The target is a putative DNA-binding protein from Alphaproteobacteria, or possibly one domain of it. Its site consists of a short loop, the helices on either side, and a further helical stretch nearby.

Target sequence: MPRRQPDALDRLIGRNIRQQRLKRGLSQTELADAIGIRFQQLQKYEKAKNRITASRLYLIARRLDVPFEVMFEG

The binder is an antibody Fv, which starts as: VH: EVQLVQSGAEVKKPGESLKISCKGSGYTFTSFLMHWVRQAPGQRLEWMGSIETNDGEAAYNQKFKDRFVFSLDTSVSTAYLQISSLKAEDTAVYYCARARDQSYDYWGQGTTVTVSS VL: DIQMTQSPSSVSASVGDRVTITCSASQGDNGKLNWYQQKPGKAPKLLIYHDNKLQSGVPSRFSGSGSGTDFTLTISSLQPEDFATYYCQYVYQAYYTFGGGTKLEIK

Modelled complex:
Amino acid sequence: MPRRQPDALDRLIGRNIRQQRLKRGLSQTELADAIGIRFQQLQKYEKAKNRITASRLYLIARRLDVPFEVMFEG
Amino acid sequence: EVQLVQSGAEVKKPGESLKISCKGSGYTFTSFLMHWVRQAPGQRLEWMGSIETNDGEAAYNQKFKDRFVFSLDTSVSTAYLQISSLKAEDTAVYYCARARDQSYDYWGQGTTVTVSS
Amino acid sequence: DIQMTQSPSSVSASVGDRVTITCSASQGDNGKLNWYQQKPGKAPKLLIYHDNKLQSGVPSRFSGSGSGTDFTLTISSLQPEDFATYYCQYVYQAYYTFGGGTKLEIK
């Protein structure tokens, strides 16, 4: 059974997460801890190695204090 | 105990390049962002940017995105600031600072850079 | 860009005095403000983070107050070792903005 692969939207979301996190001065470890995941999982989201659930993306956007739609902007 | 130790003072001429090191010890180097801060003589502190120590990706203050490059060697827990095409206005003390939750709880001792003809 | 107005630019006071330093940001609503002490020839030292939280190892005579865009550092009983320049730092979204500094001189 072939694995689902991240697509262009997943890469866009990952870039936006990373850009917004760095603008807030948070390390991958700090953001991951704040939302209750391992930093390696966050790193995979930022690099689009894994697809992110909507609920987890919401927690990230809330912690970064950005509107949810920012994560989808190109 | 946490320490950030920077390389020594530099005296340079315009057009030259330099690379400042900042070695962290006493903590997990990759758990915190490293920031760079400049202080020109008699001036306020100025944020230059930050680098993610897990993967080496940097974010720059737009003012410094041209000639300033942040990099890392995580095998020796060291961050670097490279400045190319030095100008007299680059004369300043350059600090590295460990960022913890949007504050700088530890600072390097500073590296004084003097650029003169 | 965010502008930080730190005042006064200098203050002269006696040991035991209460000293108040203020910082105002030109914009921002939920920014965080940090306070640093810098002695001549030395790196800054974190005193107060996130508006009012005392950094470990910092004497309790230092306190921070304020929120939003207007913030205050208070030294409740000035000591001789408090001679230094004090900087605020406002962290809001993509901005890491330092104030102009307040030079504290001990009479």
């Amino acid at each position: 059974m072939p694995r689902r692969q991240p697509d262009a939207l997943d890469r866009l979301i990952g870039r936006n997460i990373r850009q917004q996190r760095l603008k807030r001065g948070l390390s991958q470890t700090e953001l991951a801890d704040a939302i209750g995941i391992r930093f390696q999982q966050l790193q995979k989201y930022e690099k689009a190695k894994n697809r992110i659930t909507a609920s987890r993306l919401y927690l990230i956007a809330r912690r970064l204090d950005v509107p949810f739609e920012v994560m989808f902007e190109g | 105990e946490v320490q950030l130790v920077q390389s020594g003072a530099e005296v340079k001429k315009p057009g030259e390049s330099l690379k400042i090191s900042c070695k962290g010890s006493g903590y997990t180097f990759t758990s915190f962002l490293m920031h760079w801060v400049r202080q020109a003589p008699g001036q306020r502190l100025e944020w230059m940017g930050s680098i993610e120590t897990n993967d080496g990706e940097a974010a720059y203050n737009q003012k410094f995105k041209d000639r300033f490059v942040f990099s890392l060697d995580t095998s020796v827990s060291t961050a670097y600031l490279q400045i190319s095409s030095l100008k007299a206005e680059d004369t300043a003390v350059y600090y590295c600072a460990r960022a913890r939750d949007q504050s700088y709880d530890y600072w390097g001792q500073g590296t004084t850079v003097t650029v003169s003809s | 860009d965010i502008q930080m107005t730190q005042s006064p630019s200098s203050v002269s006071a006696s040991v035991g005095d209460r000293v108040t330093i203020t910082c105002s940001a030109s914009q921002g609503d939920n920014g965080k403000l940090n306070w640093y002490q810098q002695k001549p020839g030395k790196a800054p030292k974190l005193l107060i983070y996130h508006d009012n939280k005392l950094q470990s190892g910092v004497p309790s005579r230092f306190s921070g107050s304020g929120s939003g865009t207007d913030f205050t550092l208070t030294i409740s009983s000035l000591q001789p070792e408090d001679f230094a320049t004090y900087y605020c730092q406002y962290v809001y979204q993509a901005y890491y903005t330092f104030g102009g500094g307040t030079k504290l001189e001990i009479k």

HC and LC mark the binder's heavy and light chain residues, and unmarked residues belong to the target. Numbering is sequential along each chain and follows no antibody scheme. All structures and effects on binding are a prediction model's presumably sensible guesses, and none has been measured. Each candidate is made from, and compared with, the best design so far, called the reference.

What does HC Arg100→Asp do, where the arginine only grazes Glu30? It is predicted to be severely damaging. The aspartate cannot be placed reliably, so repulsion from Glu30 is only a possible explanation.

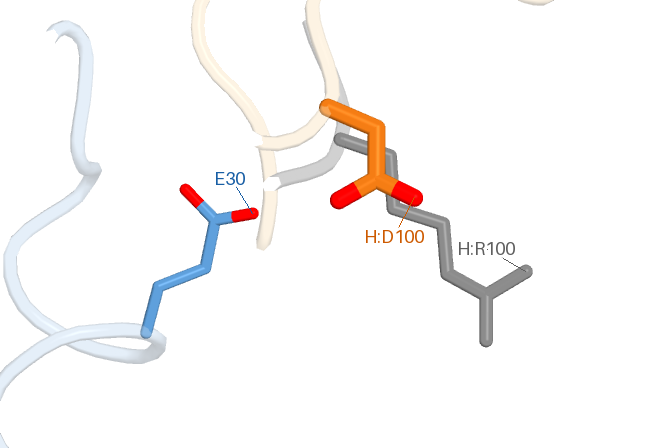
HC Arg100→Asp near Glu30, with the old side chain in gray, the new one in orange and target residues in blue. Here and below, any dashes link polar atoms that lie close in one sampled model; the discussion ignores those that don't recur across predictions.

LC Gln93 lies just within reach of Lys23 and Arg24. How does LC Gln93→Phe fare? This candidate is predicted to bind worse. An aromatic ring may suit these charged neighbors poorly, but the modelled arrangement is too uncertain to tell.

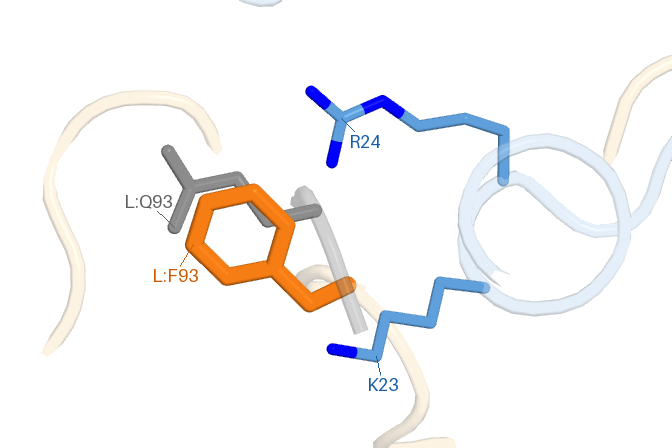
LC Gln93→Phe beside Lys23 and Arg24.

HC Gln102 rests against Arg24 and hydrogen-bonds to its backbone. What follows from HC Gln102→Arg? The change is predicted to boost binding and joins the reference. The arginine lies against Gly25 and, despite their like charges, Arg24. Elsewhere, the HC Thr30 backbone bonds to Thr29, HC Phe32 meets Glu30, and HC Glu57 forms a salt bridge with Lys47. These gains may outweigh contacts that other binder residues lose with Gly25 and Lys23.

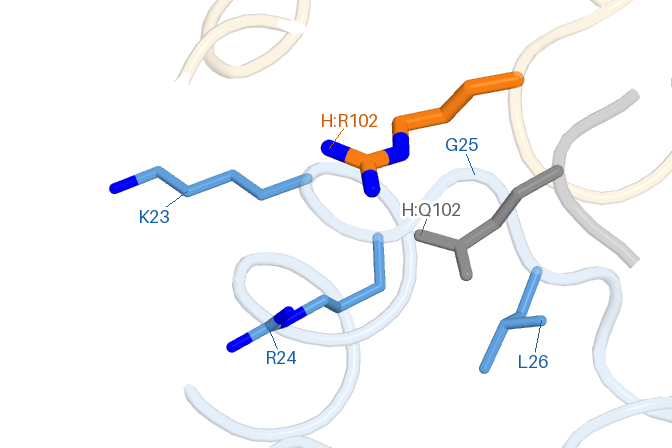
HC Gln102→Arg with Lys23, Arg24, Gly25 and Leu26.

What about HC Ala99→Asn, where the alanine has no lasting contact with the target? It is predicted to be advantageous and is carried forward. The new amide hydrogen-bonds to the Gly25 backbone, plausibly anchoring the target's loop where glycine leaves it accessible. HC Arg102 leaves Gly25, while LC Ala94 regains contact with Lys23.

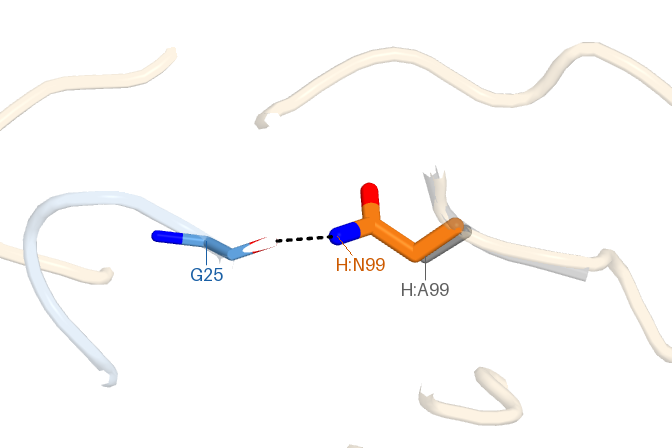
HC Ala99→Asn next to Gly25.

HC Asp101 sits against Leu26. How does HC Asp101→Phe compare? Binding is predicted to diminish sharply. The ring still touches Leu26, but HC Arg102 is no longer close to the charge of Arg24, and LC Gln93 loses a hydrogen bond to Lys23. Perhaps the small acidic residue helps position its loop and offset nearby positive charge.

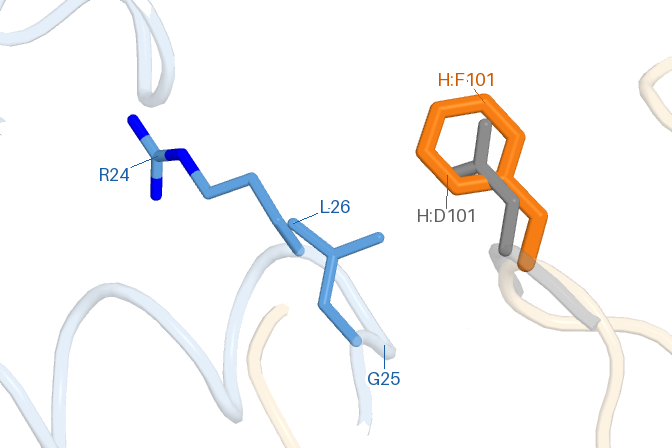
HC Asp101→Phe with Arg24, Gly25 and Leu26.

HC Asn54 hydrogen-bonds to Thr29 and leans on Phe39. What comes of HC Asn54→Glu? The candidate is predicted to bind much worse. Glutamate keeps both contacts and reaches Gln28, and HC Glu52 gains a salt bridge with Arg18, but the HC Thr30 backbone loses its bond to Thr29. The contacts hardly explain so large a drop, though another acid may crowd an already acidic loop.

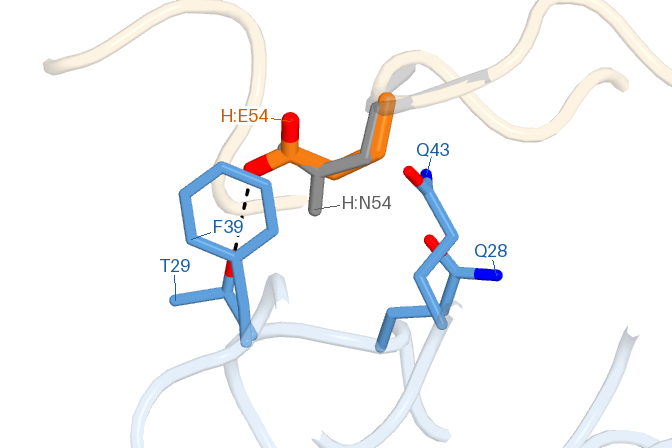
HC Asn54→Glu among Gln28, Thr29, Phe39 and Gln43.

HC Ser31 touches Thr29 and bonds to Ser27 through its own backbone. What is the effect of HC Ser31→Gln? It is predicted to be tolerated, without benefit, so the reference stands. Both contacts persist, and HC Glu52 now touches Ser27. A bond made by the backbone probably depends little on the side chain.

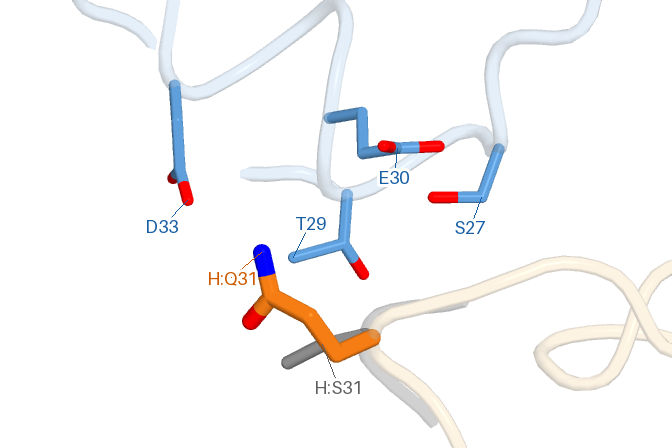
HC Ser31→Gln with Ser27, Thr29, Glu30 and Asp33.

HC Arg102 lies against the similarly charged Arg24. What happens on reverting it with HC Arg102→Gln? The reversal is predicted to be highly damaging. Glutamine still touches Arg24, while the bond from LC Gln93 to Lys23 disappears. Both comparisons at this position favor arginine, perhaps because its long side chain and flat tip pack well enough to offset the repulsion.

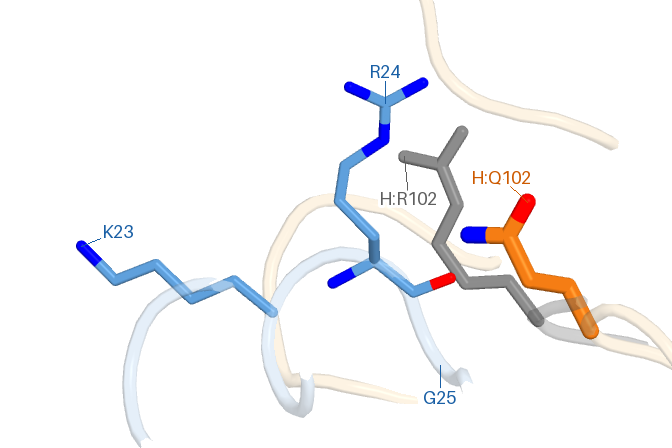
HC Arg102→Gln near Lys23, Arg24 and Gly25.

How does LC Ala94→Asp turn out, given that the alanine rests on Lys23? It is predicted to diminish binding. The aspartate forms no salt bridge or other stable target contact, and LC Gln93 loses its bond to Lys23. Opposite charges need suitable geometry to pair, which this position may not offer.

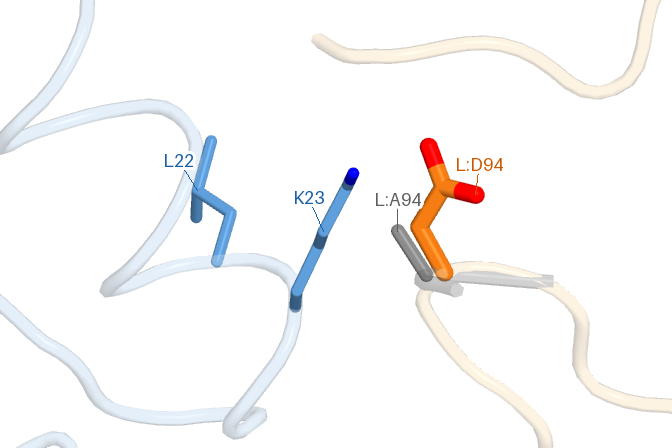
LC Ala94→Asp beside Leu22 and Lys23.

And LC Ala94→Gly, which removes the methyl group from that same neighbor of Lys23? This candidate is predicted to bind better and becomes the reference. Glycine makes a backbone-to-backbone hydrogen bond with Lys23, probably because it can approach or bend in a way that alanine and aspartate cannot. The LC Gln93 bond to Lys23 is lost here too, so that loss alone is unlikely to explain the earlier setbacks.

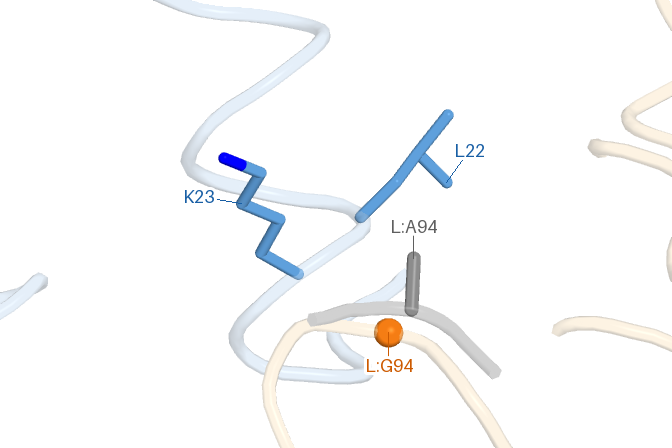
LC Ala94→Gly beside Leu22 and Lys23.

HC Asp55 forms salt bridges with Arg18 and Lys47 and hydrogen-bonds to Gln28, while lying close to the acidic Glu46. What does HC Asp55→Arg bring? The charge reversal is predicted to be damaging. Arginine pairs with Glu46 but gives up the old bonds and faces the positive Arg18 and Arg21. Neighboring contacts also reshuffle. On balance, this mostly basic patch seems to prefer an acid.

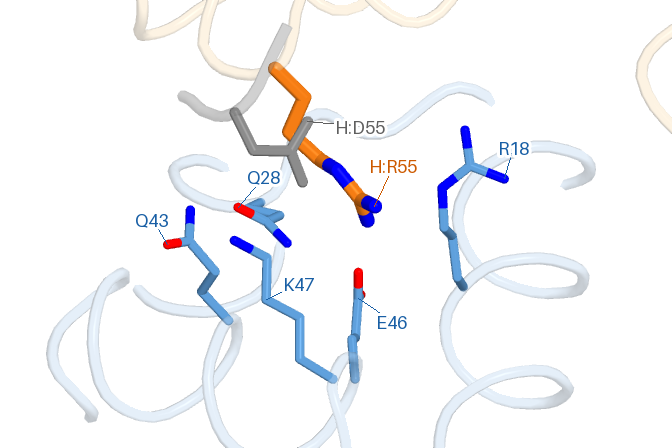
HC Asp55→Arg among Arg18, Gln28, Gln43, Glu46 and Lys47.

Does LC Asp29→Phe matter, when the aspartate has no consistent partner on the target? The change is predicted to be neutral and is not kept. Phenylalanine finds no partner either, presumably because the position is too distant.

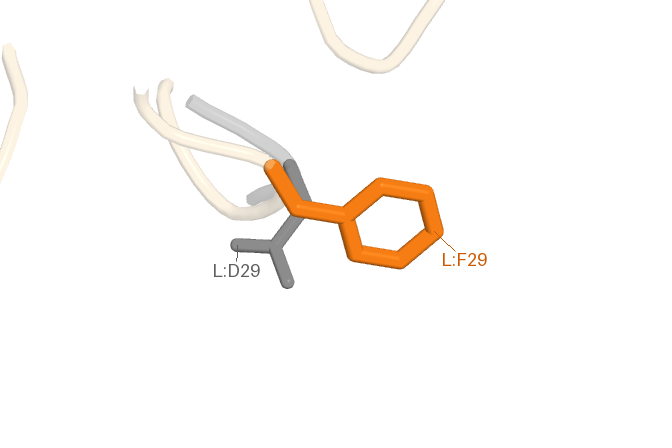
LC Asp29→Phe, with no target residue close enough to show.

HC Leu33 nestles against Leu22, Leu26 and Ser27. What results from HC Leu33→Phe? It is predicted to diminish binding greatly. The ring touches the same residues, but hydrogen bonds vanish from HC Thr30 and HC Asn54 to Thr29, and from HC Asp55 to Gln28. New polar contacts elsewhere, with Arg18, Arg63 and Lys23, apparently fail to compensate. The extra bulk may push the neighboring loops out of register.

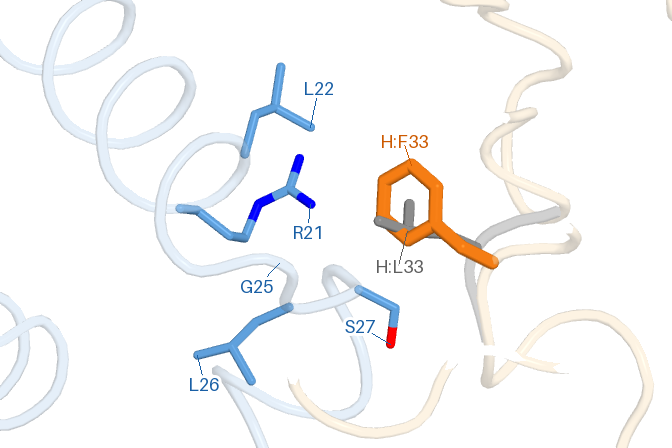
HC Leu33→Phe with Arg21, Leu22, Gly25, Leu26 and Ser27.

LC Lys32 makes no sustained contact with the target. How does LC Lys32→Arg perform? Predicted binding is about the same, and the reference is retained. Arginine preserves the charge and likewise engages nothing, which probably accounts for the result.

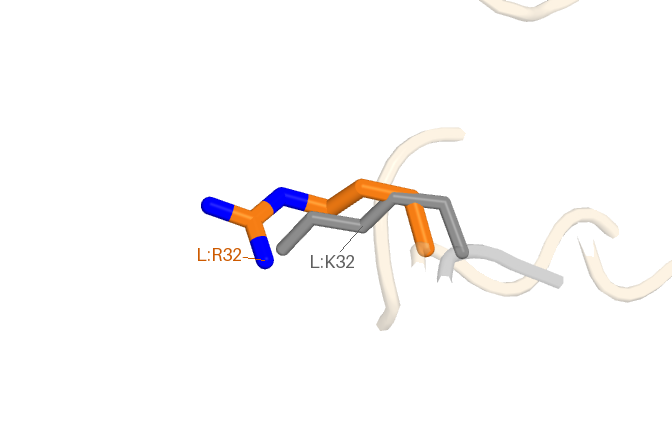
LC Lys32→Arg, with no target residue near enough to draw.

What of HC Ser103→Asn, where the serine adjoins HC Arg102 but has no regular target contact? The change is predicted to be tolerated, and it is not adopted. Asparagine also stays clear of the target, suggesting that belonging to a contact loop does not ensure a role at the interface.

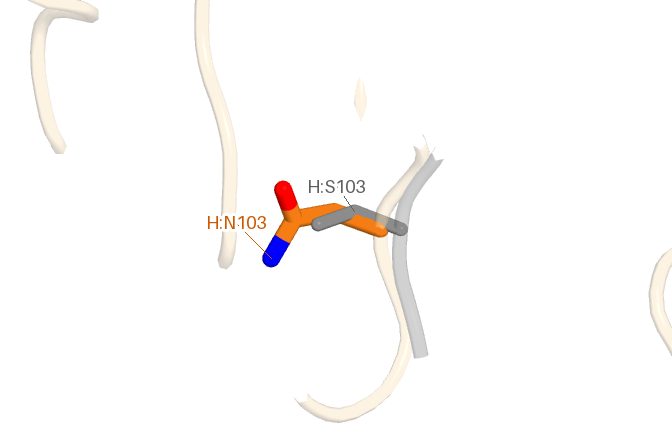
HC Ser103→Asn, with no target residue in close range.

HC Ser31 still touches Thr29 and bonds through its backbone to Ser27. Where does HC Ser31→Asn lead? The candidate is predicted to bind about as well as the reference, which stays in place. Both local contacts survive, as they do with glutamine. LC Gly94 loses its backbone bond to Lys23 at no evident cost, so that bond may not be the whole of glycine's advantage.

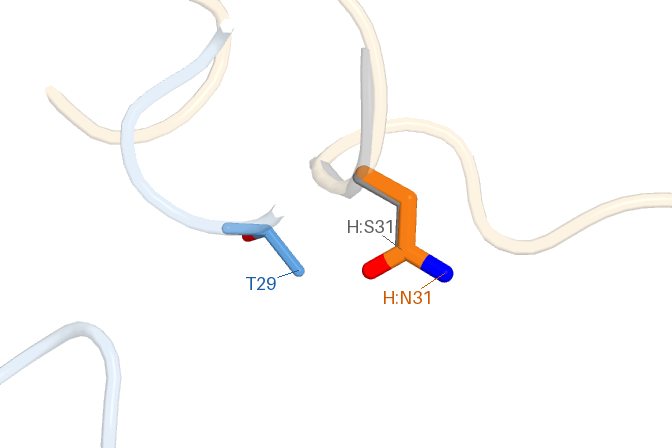
HC Ser31→Asn next to Thr29.

With the same serine contacts to Ser27 and Thr29, what does HC Ser31→Arg do? It is predicted to leave binding essentially unchanged and is not carried forward. Arginine keeps both contacts and adds a salt bridge with Asp33. That pair may only repay the cost of shedding water and immobilizing a flexible side chain.

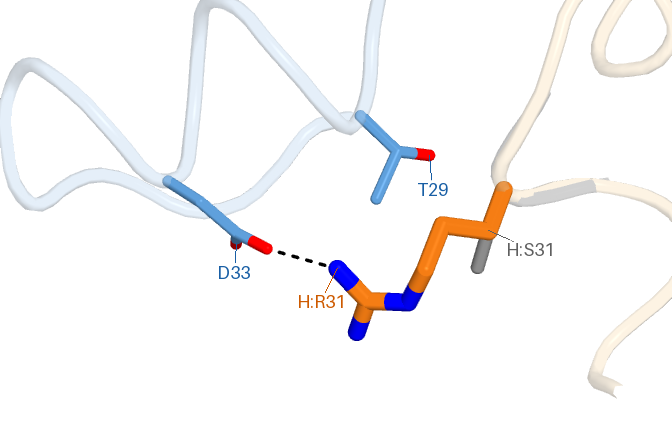
HC Ser31→Arg with Thr29 and Asp33.

The best design overall carries HC Gln102→Arg + HC Ala99→Asn + LC Ala94→Gly. It is predicted to bind far better than the starting design, and its interface is modelled with confidence.

Final sequence: VH: EVQLVQSGAEVKKPGESLKISCKGSGYTFTSFLMHWVRQAPGQRLEWMGSIETNDGEAAYNQKFKDRFVFSLDTSVSTAYLQISSLKAEDTAVYYCARNRDRSYDYWGQGTTVTVSS VL: DIQMTQSPSSVSASVGDRVTITCSASQGDNGKLNWYQQKPGKAPKLLIYHDNKLQSGVPSRFSGSGSGTDFTLTISSLQPEDFATYYCQYVYQGYYTFGGGTKLEIK

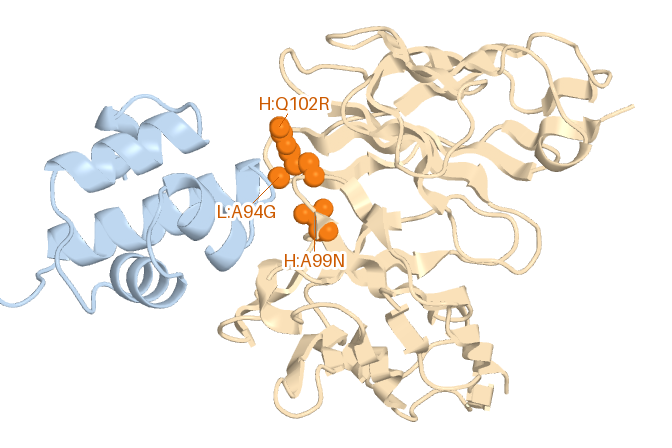
The whole final complex, with the target in pale blue, the binder in pale orange and the side chains that differ from the start as orange spheres.

What, then, does this target want from a binder? The predictions favor a close fit around the stretch from Leu22 to Glu30, supplied mostly by the heavy chain. That means a moderately sized hydrophobic leucine at HC 33, an asparagine at HC 99 to bond with the Gly25 backbone, an aspartate at HC 101 beside Leu26 and Glu30, and an arginine at HC 102 against Arg24. Glycine is preferred at LC 94, next to Lys23. HC Thr30 and HC Ser31 contribute backbone bonds, with the latter position accepting varied polar side chains, and HC Phe32 rests on Glu30.

Toward the basic patch of Arg18, Arg21 and Lys47, the favored design presents the acids HC Glu52, HC Asp55 and HC Glu57, although only HC Asp55 is tested by a change. Beside them, neutral HC Asn54 serves Thr29 and Phe39. The predictions argue against phenylalanine at HC 33, HC 101 or LC 93, new acids at HC 54, HC 100 or LC 94, and arginine at HC 55. They show no gain from the changes that stay out of the target's reach.